Minibinder edits against a PadR family transcriptional regulator

The target is an archaeal PadR family transcriptional regulator: MTQCEMKGFLSFIIMWLVNKKNMTGAEMALELEKRKGSKPSPGTIYPVLKDLKDKGLLSVDENKRYSLTKRGKKELEIHINTFFKTFCDIEEMRSCCHK

The starting minibinder is: SGEAKDKLHKAIDKAVEAAKIGQKTVEIEKKLEDDDDKEKKKKIKKGAKKIKKLMKEIRSLLDSASPALSKNPKYGSMAQRIYLFLSMLSILLQ

Predicted structure:
Amino acid sequence: MTQCEMKGFLSFIIMWLVNKKNMTGAEMALELEKRKGSKPSPGTIYPVLKDLKDKGLLSVDENKRYSLTKRGKKELEIHINTFFKTFCDIEEMRSCCHK
Amino acid sequence: SGEAKDKLHKAIDKAVEAAKIGQKTVEIEKKLEDDDDKEKKKKIKKGAKKIKKLMKEIRSLLDSASPALSKNPKYGSMAQRIYLFLSMLSILLQ
């Protein structure tokens, strides 16, 4: 797995979590620790949050709670579909091994 | 060995099945408007349970075949992609 795939996965996980429940950055870090076994540093998570906000995929309220915008929900759907479709391409790779 | 390659193919088949169930489960989640829809919630739980069972079967196949698979760079790479997929699924299914 490449570094680009790991960065994309963190953005994907964040959007997945926020879609389930609006969260602060601190709450996201705790939830990631619960699921991944390690808590991302502020230097890791907040640049990703800023990037997603700047892209119009997240919005933040006065209590620093992030939520998905309508564009964010659409982008999350694309990422979910791409995640599962990319794995189905491994089956396609298997057939190519016989050529 | 031929047995290790066969286990890899079986693991791939099960991983594709898990991915298809994942896509269907996400489509149901997308249509879930409120917490009172017991039928959609039950389908979502059932999908997650089937995926978790498949993940265990995939890991068992790959763990038993891993020594032989790692000797072939192509098959080793495929096995690592499947392990990564399992890791990602375990995070999403929490």

Every structure and effect described here is computed rather than measured.

The first mutant is L to I at position 89, in binder helix 3, where leucine rests against target F83 and F84. If you make this edit, predicted binding stays about the same. Isoleucine reaches both rings too, so either shape seems to fit. The starting sequence remains the working design.

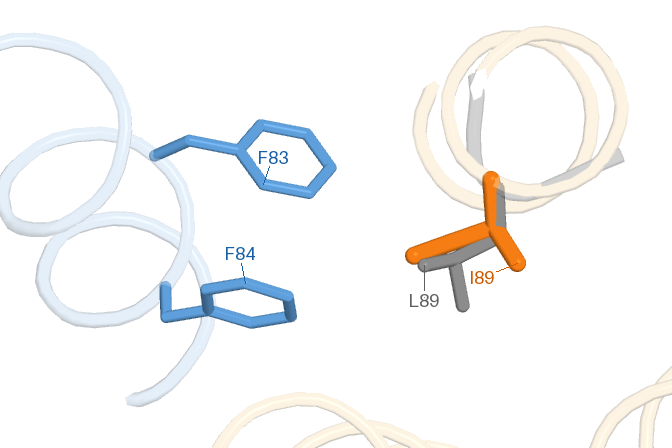
L to I at position 89 beside target F83 and F84, with the old side chain gray, the new one orange and target residues blue. Only one of the repeated predictions is pictured each time, with dashes for its possible hydrogen bonds; a bond that most other predictions lack is treated as absent in the text.

Next come H to Y at position 9 in helix 1 and I to N at position 91 in helix 3. The histidine touches target R94, while the isoleucine lies against target I13, R35 and K36 and makes a backbone hydrogen bond to R35. This pair is predicted to bind more loosely, and is dropped. No reliable bound arrangement emerges, so there are no new contacts to inspect. Asparagine may suit the greasy surface of target I13 poorly, but this mutant cannot separate the two edits.

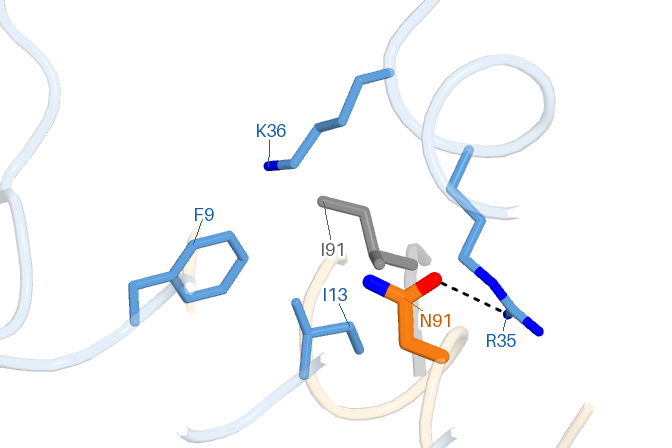
I to N at position 91, with target F9, I13, R35 and K36.

H to Y at position 9, next to target R94, is now paired with I to V at position 82, a helix 3 contact for target F87. The calculation suggests unchanged binding, and neither edit is kept. Tyrosine touches target R94 and H98, while the shorter valine only grazes target I90. Since tyrosine is tolerated here, asparagine looks the likelier cause of the previous loss.

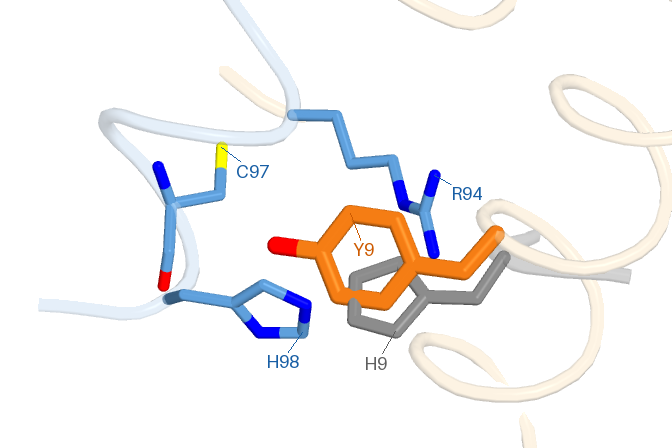
H to Y at position 9, with target R94, C97 and H98.

A to S at position 15 adds a hydroxyl to a helix 1 residue lying against target F87. In this mutant, modelled binding is about as strong as in the working design, which stays. Serine only brushes target F87 and I90, while binder K5 and H9 pick up target C97. The small alanine contact may be easy to spare.

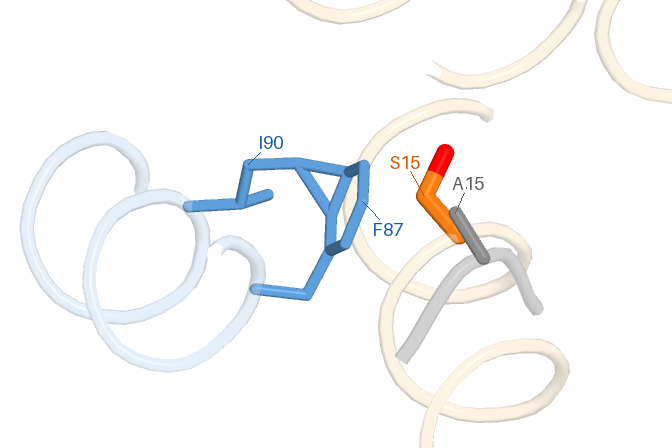
A to S at position 15, with target F87 and I90.

A to M at position 15 and I to T at position 91 change the alanine by target F87 and the isoleucine by target I13, R35 and K36. Introduced together, they have little effect on predicted binding and are not kept. Methionine touches target F87 and I90. Threonine still meets target I13 and K36 and retains the backbone hydrogen bond to R35, perhaps because it branches like isoleucine, which asparagine does not.

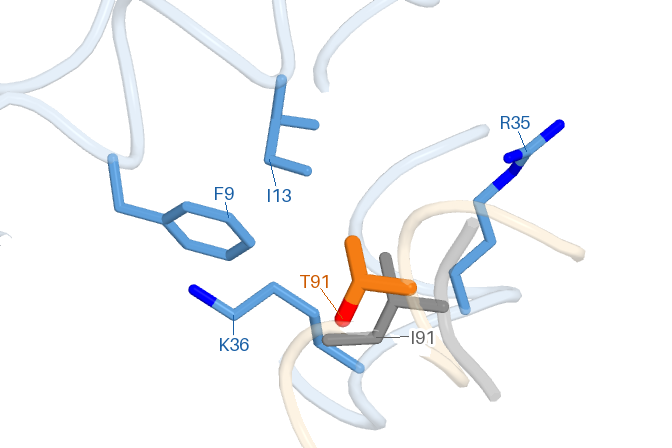
I to T at position 91, with target F9, I13, R35 and K36.

K to A at position 30 removes a helix 1 lysine that lies against target E77 and forms a salt bridge with it. The prediction is much stronger binding, and this becomes the working design. Alanine sits against target W16 and makes a backbone hydrogen bond to target N19, while binder K5 and L8 gain contact with target C97. A small side chain probably lets the helix settle better against the target, which can outweigh a salt bridge that has to compete with water.

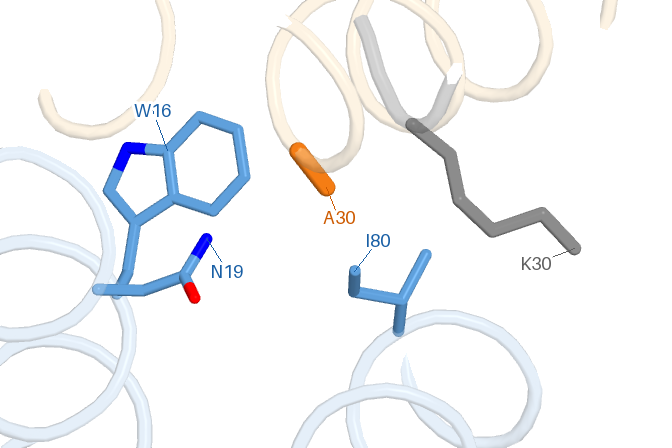
K to A at position 30, with the old binder overlaid on the new pose near target W16, N19 and I80.

L to E at position 92 alters a helix 3 leucine that nestles among target F12, W16 and F83, with backbone hydrogen bonds to W16 and R35. Make this edit and predicted binding falls sharply, so leucine stays. The mutant cannot be placed on the target with confidence. The likely problem is the cost of burying a negative charge among aromatic rings.

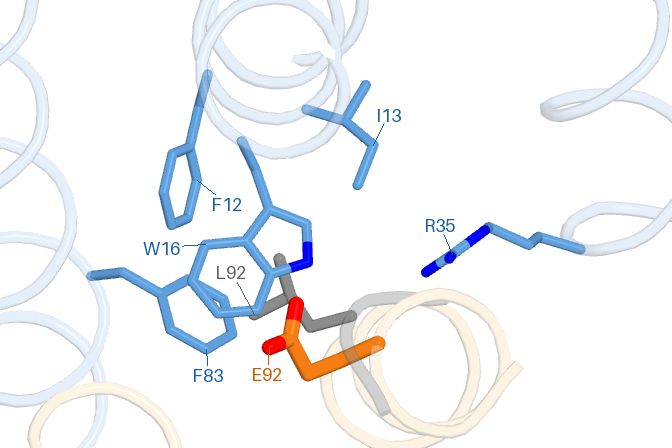
L to E at position 92, overlaid on the earlier design's pose near target F12, I13, W16, R35 and F83.

A to L at position 15 returns to the alanine against target F87. This one is expected to bind far more loosely, and is dropped. Leucine touches target I90 instead, binder V26 and E29 lose target W16, and binder A30 loses its hydrogen bond to target N19. Size alone is a poor explanation, since methionine is tolerated in an earlier pair. Leucine's branched shape may displace the helix, or the fit with binder A30 may leave less room.

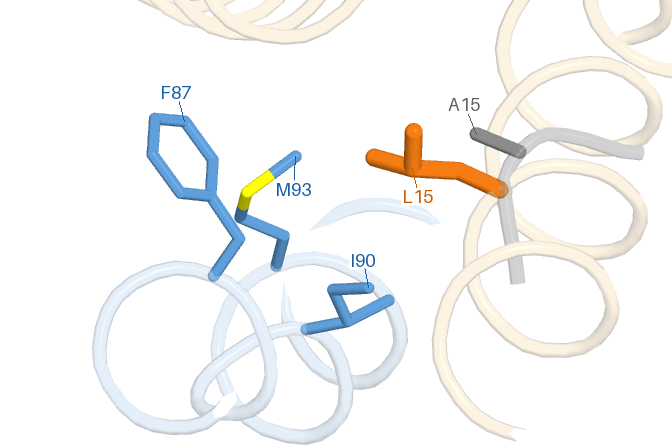
A to L at position 15, with target F87, I90 and M93.

Y to D at position 75 replaces a helix 3 ring that touches target C97. Modelling suggests about the same binding, so tyrosine stays. Aspartate finds no steady partner and some other contacts with target C96 and C97 disappear, while binder Q23 gains a hydrogen bond to target N81. Either the lost contacts matter little or the gain offsets them.

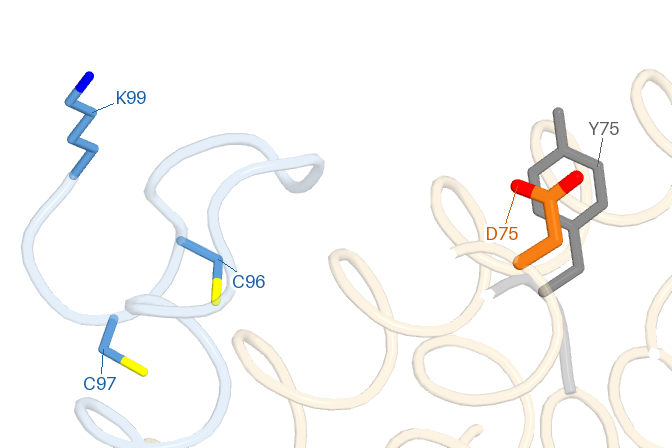
Y to D at position 75, with target C96, C97 and K99.

D to A at position 13 and E to Y at position 27 remove two helix 1 acids, the first salt-bridged to target R94 and the second just grazing target I80. In this mutant, computed binding roughly matches the working design, and neither edit is carried forward. Alanine makes no stable contact, tyrosine only skims target E77, and binder K31 gains a salt bridge to that glutamate. The bridge to target R94 appears dispensable, at least in this combination.

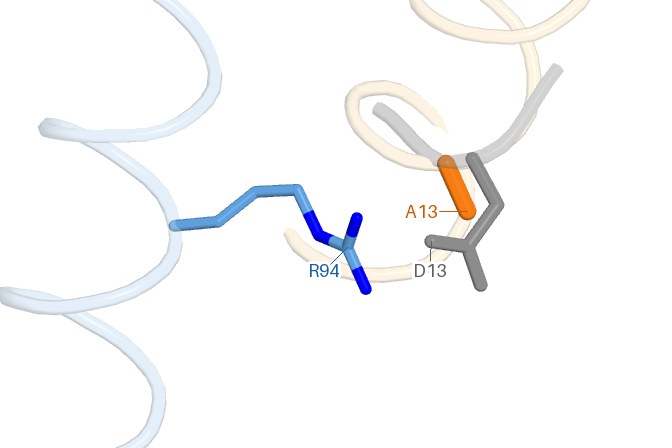
D to A at position 13, with target R94.

A to K at position 19 lengthens a helix 1 residue that currently touches target F87. When introduced, it improves predicted binding and joins the working design. Lysine runs along target F84 and F87 and forms a salt bridge with target E91. Elsewhere, binder R81 gains a hydrogen bond to the backbone of target T86. Lysine probably suits this spot because its carbon chain covers the rings while its charged tip reaches the acid.

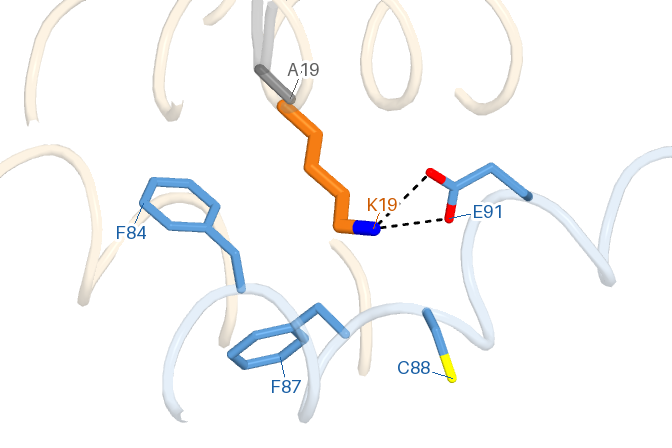
A to K at position 19, with target F84, F87, C88 and E91.

M to H at position 78 changes a helix 3 contact with target M93 and C96. The call is no real change in predicted binding, and methionine stays. Histidine keeps only target M93, suggesting that the cysteine contact adds little.

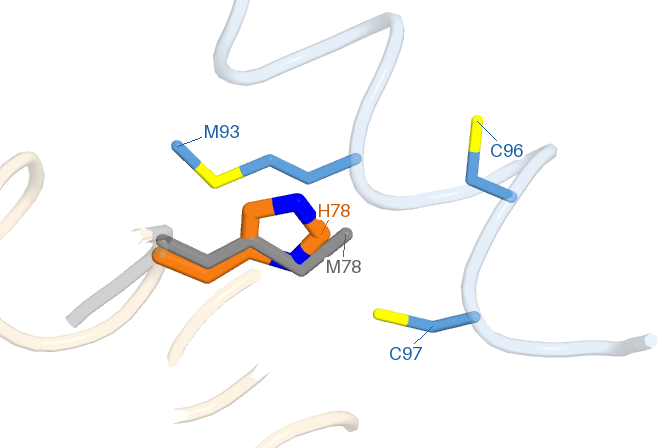
M to H at position 78, with target M93, C96 and C97.

K to R at position 31 swaps the helix 1 lysine now salt-bridged to target E77. If you make this edit, expected binding stays put, and so does the working design. Arginine forms the same bridge, so either positive side chain seems to serve.

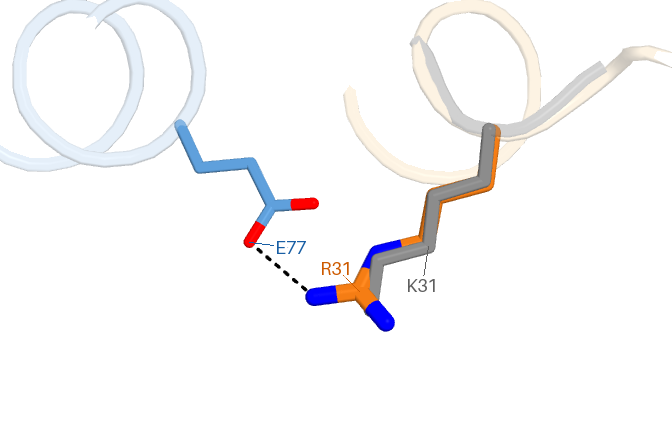
K to R at position 31, with target E77.

E to L at position 27 replaces the glutamate that only just reaches target I80. This mutant is predicted to bind much like the working design, and is not kept. Leucine makes fuller contact with target I80, and binder Q23 hydrogen bonds to target N81, but these additions are apparently too small to matter alone.

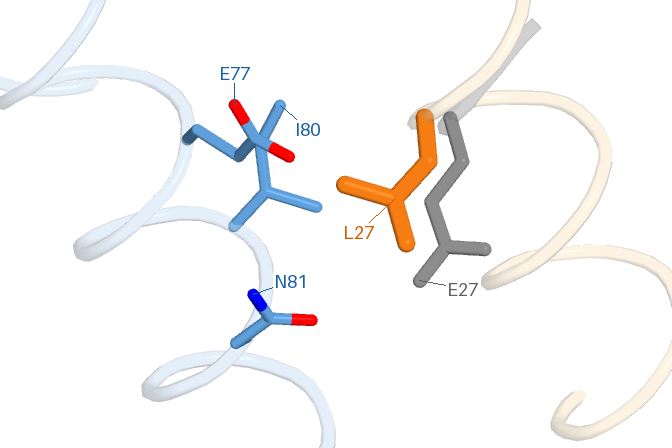
E to L at position 27, with target E77, I80 and N81.

K to S at position 19 shortens the lysine spanning target F84, F87 and E91. The calculation points to far poorer binding, so lysine stays. Serine hardly reaches target F84 and C88, the salt bridge is gone, and binder R81, I82 and Q94 each lose a contact. With alanine also trailing lysine, this position seems to reward reach and positive charge, though their shares are not separated.

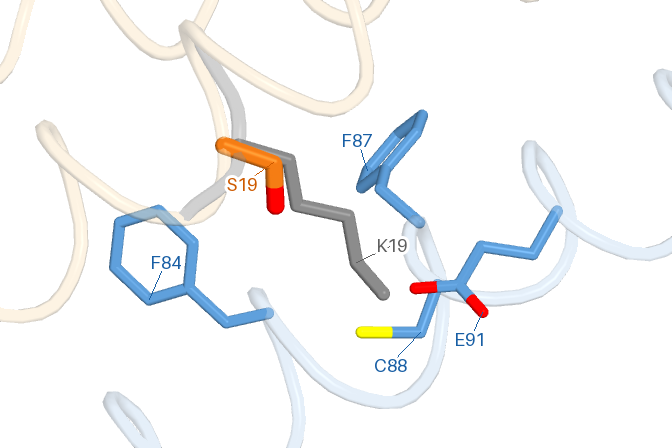
K to S at position 19, with target F84, F87, C88 and E91.

R to Y at position 81 replaces a helix 3 arginine that touches target F87, D89 and M93, forms a salt bridge with D89 and hydrogen bonds to the T86 backbone. In this mutant, modelled binding is much weaker than in the working design, and arginine is retained. Tyrosine keeps the packing and the hydrogen bond, and even adds target I90, but it cannot form the salt bridge. Leaving target D89 without its positive partner is the likely cost.

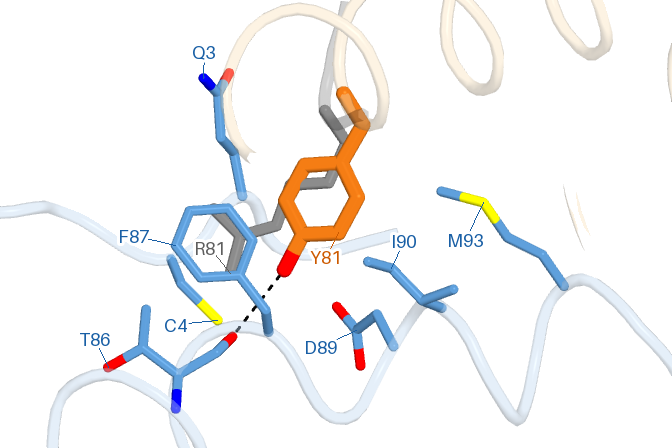
R to Y at position 81, with target T86, F87, D89, I90 and M93.

V to L at position 26 comes together with E to L at position 27, both in helix 1. The valine lies against target W16, I80 and F84, and the glutamate brushes target I80. Introducing the pair improves predicted binding, and both edits are kept. Binder L26 has the same partners as valine, and binder L27 rests on target E77 and I80. Binder Q23 gains a hydrogen bond to target N81, while binder A30 trades its bond to target N19 for contact with target L76. Since the position 27 edit alone is neutral, the gain probably comes from L26 filling the hydrophobic patch better, by itself or with its neighbor's help.

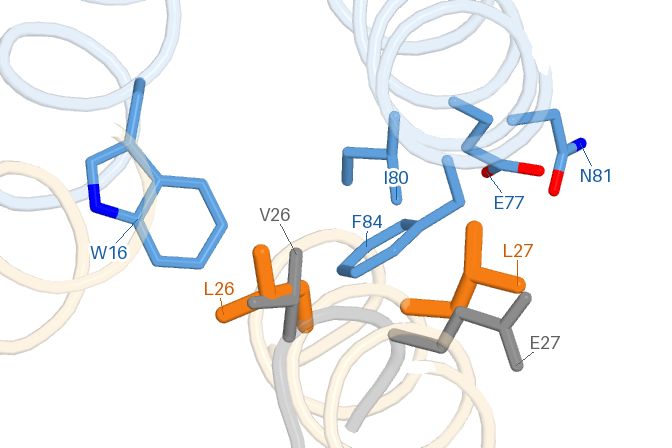
V to L at position 26 and E to L at position 27, with target W16, E77, I80, N81 and F84.

That mutant is the best design overall and is predicted to bind far better than the start, with a confidently modelled interface. It carries A to K at position 19, V to L at position 26, E to L at position 27 and K to A at position 30.

Its sequence is: SGEAKDKLHKAIDKAVEAKKIGQKTLLIEAKLEDDDDKEKKKKIKKGAKKIKKLMKEIRSLLDSASPALSKNPKYGSMAQRIYLFLSMLSILLQ

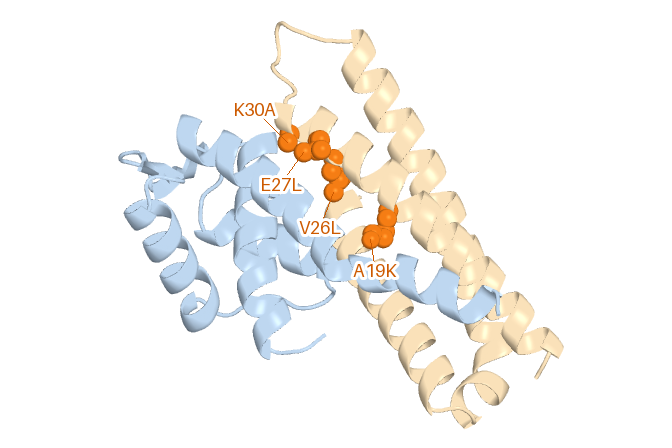
The whole final complex, with the target pale blue, the binder pale orange and side chains that differ from the start as orange spheres.

For this target, the predictions favor hydrophobic cover from binder helices 1 and 3 over the surface formed by target F12, W16, I80, F83, F84 and F87. On the binder, that means leucine at 92, leucines together at 26 and 27, and a small residue such as alanine at 30. Binder F85 and M88 also lie on this surface, though neither is varied, and position 91 appears to suit a branched side chain like isoleucine or threonine. Beside the hydrophobic patch, the predictions favor two long positive side chains, binder K19 for target E91 and binder R81 for target D89.

Binder positions 9, 13, 31, 75, 78, 82 and 89 tolerate the replacements tried, with no predicted gain. What the predictions disfavor is an acid at 92, leucine at 15, a short side chain at 19, lysine at 30, tyrosine in place of the charge at 81 and, probably, asparagine at 91.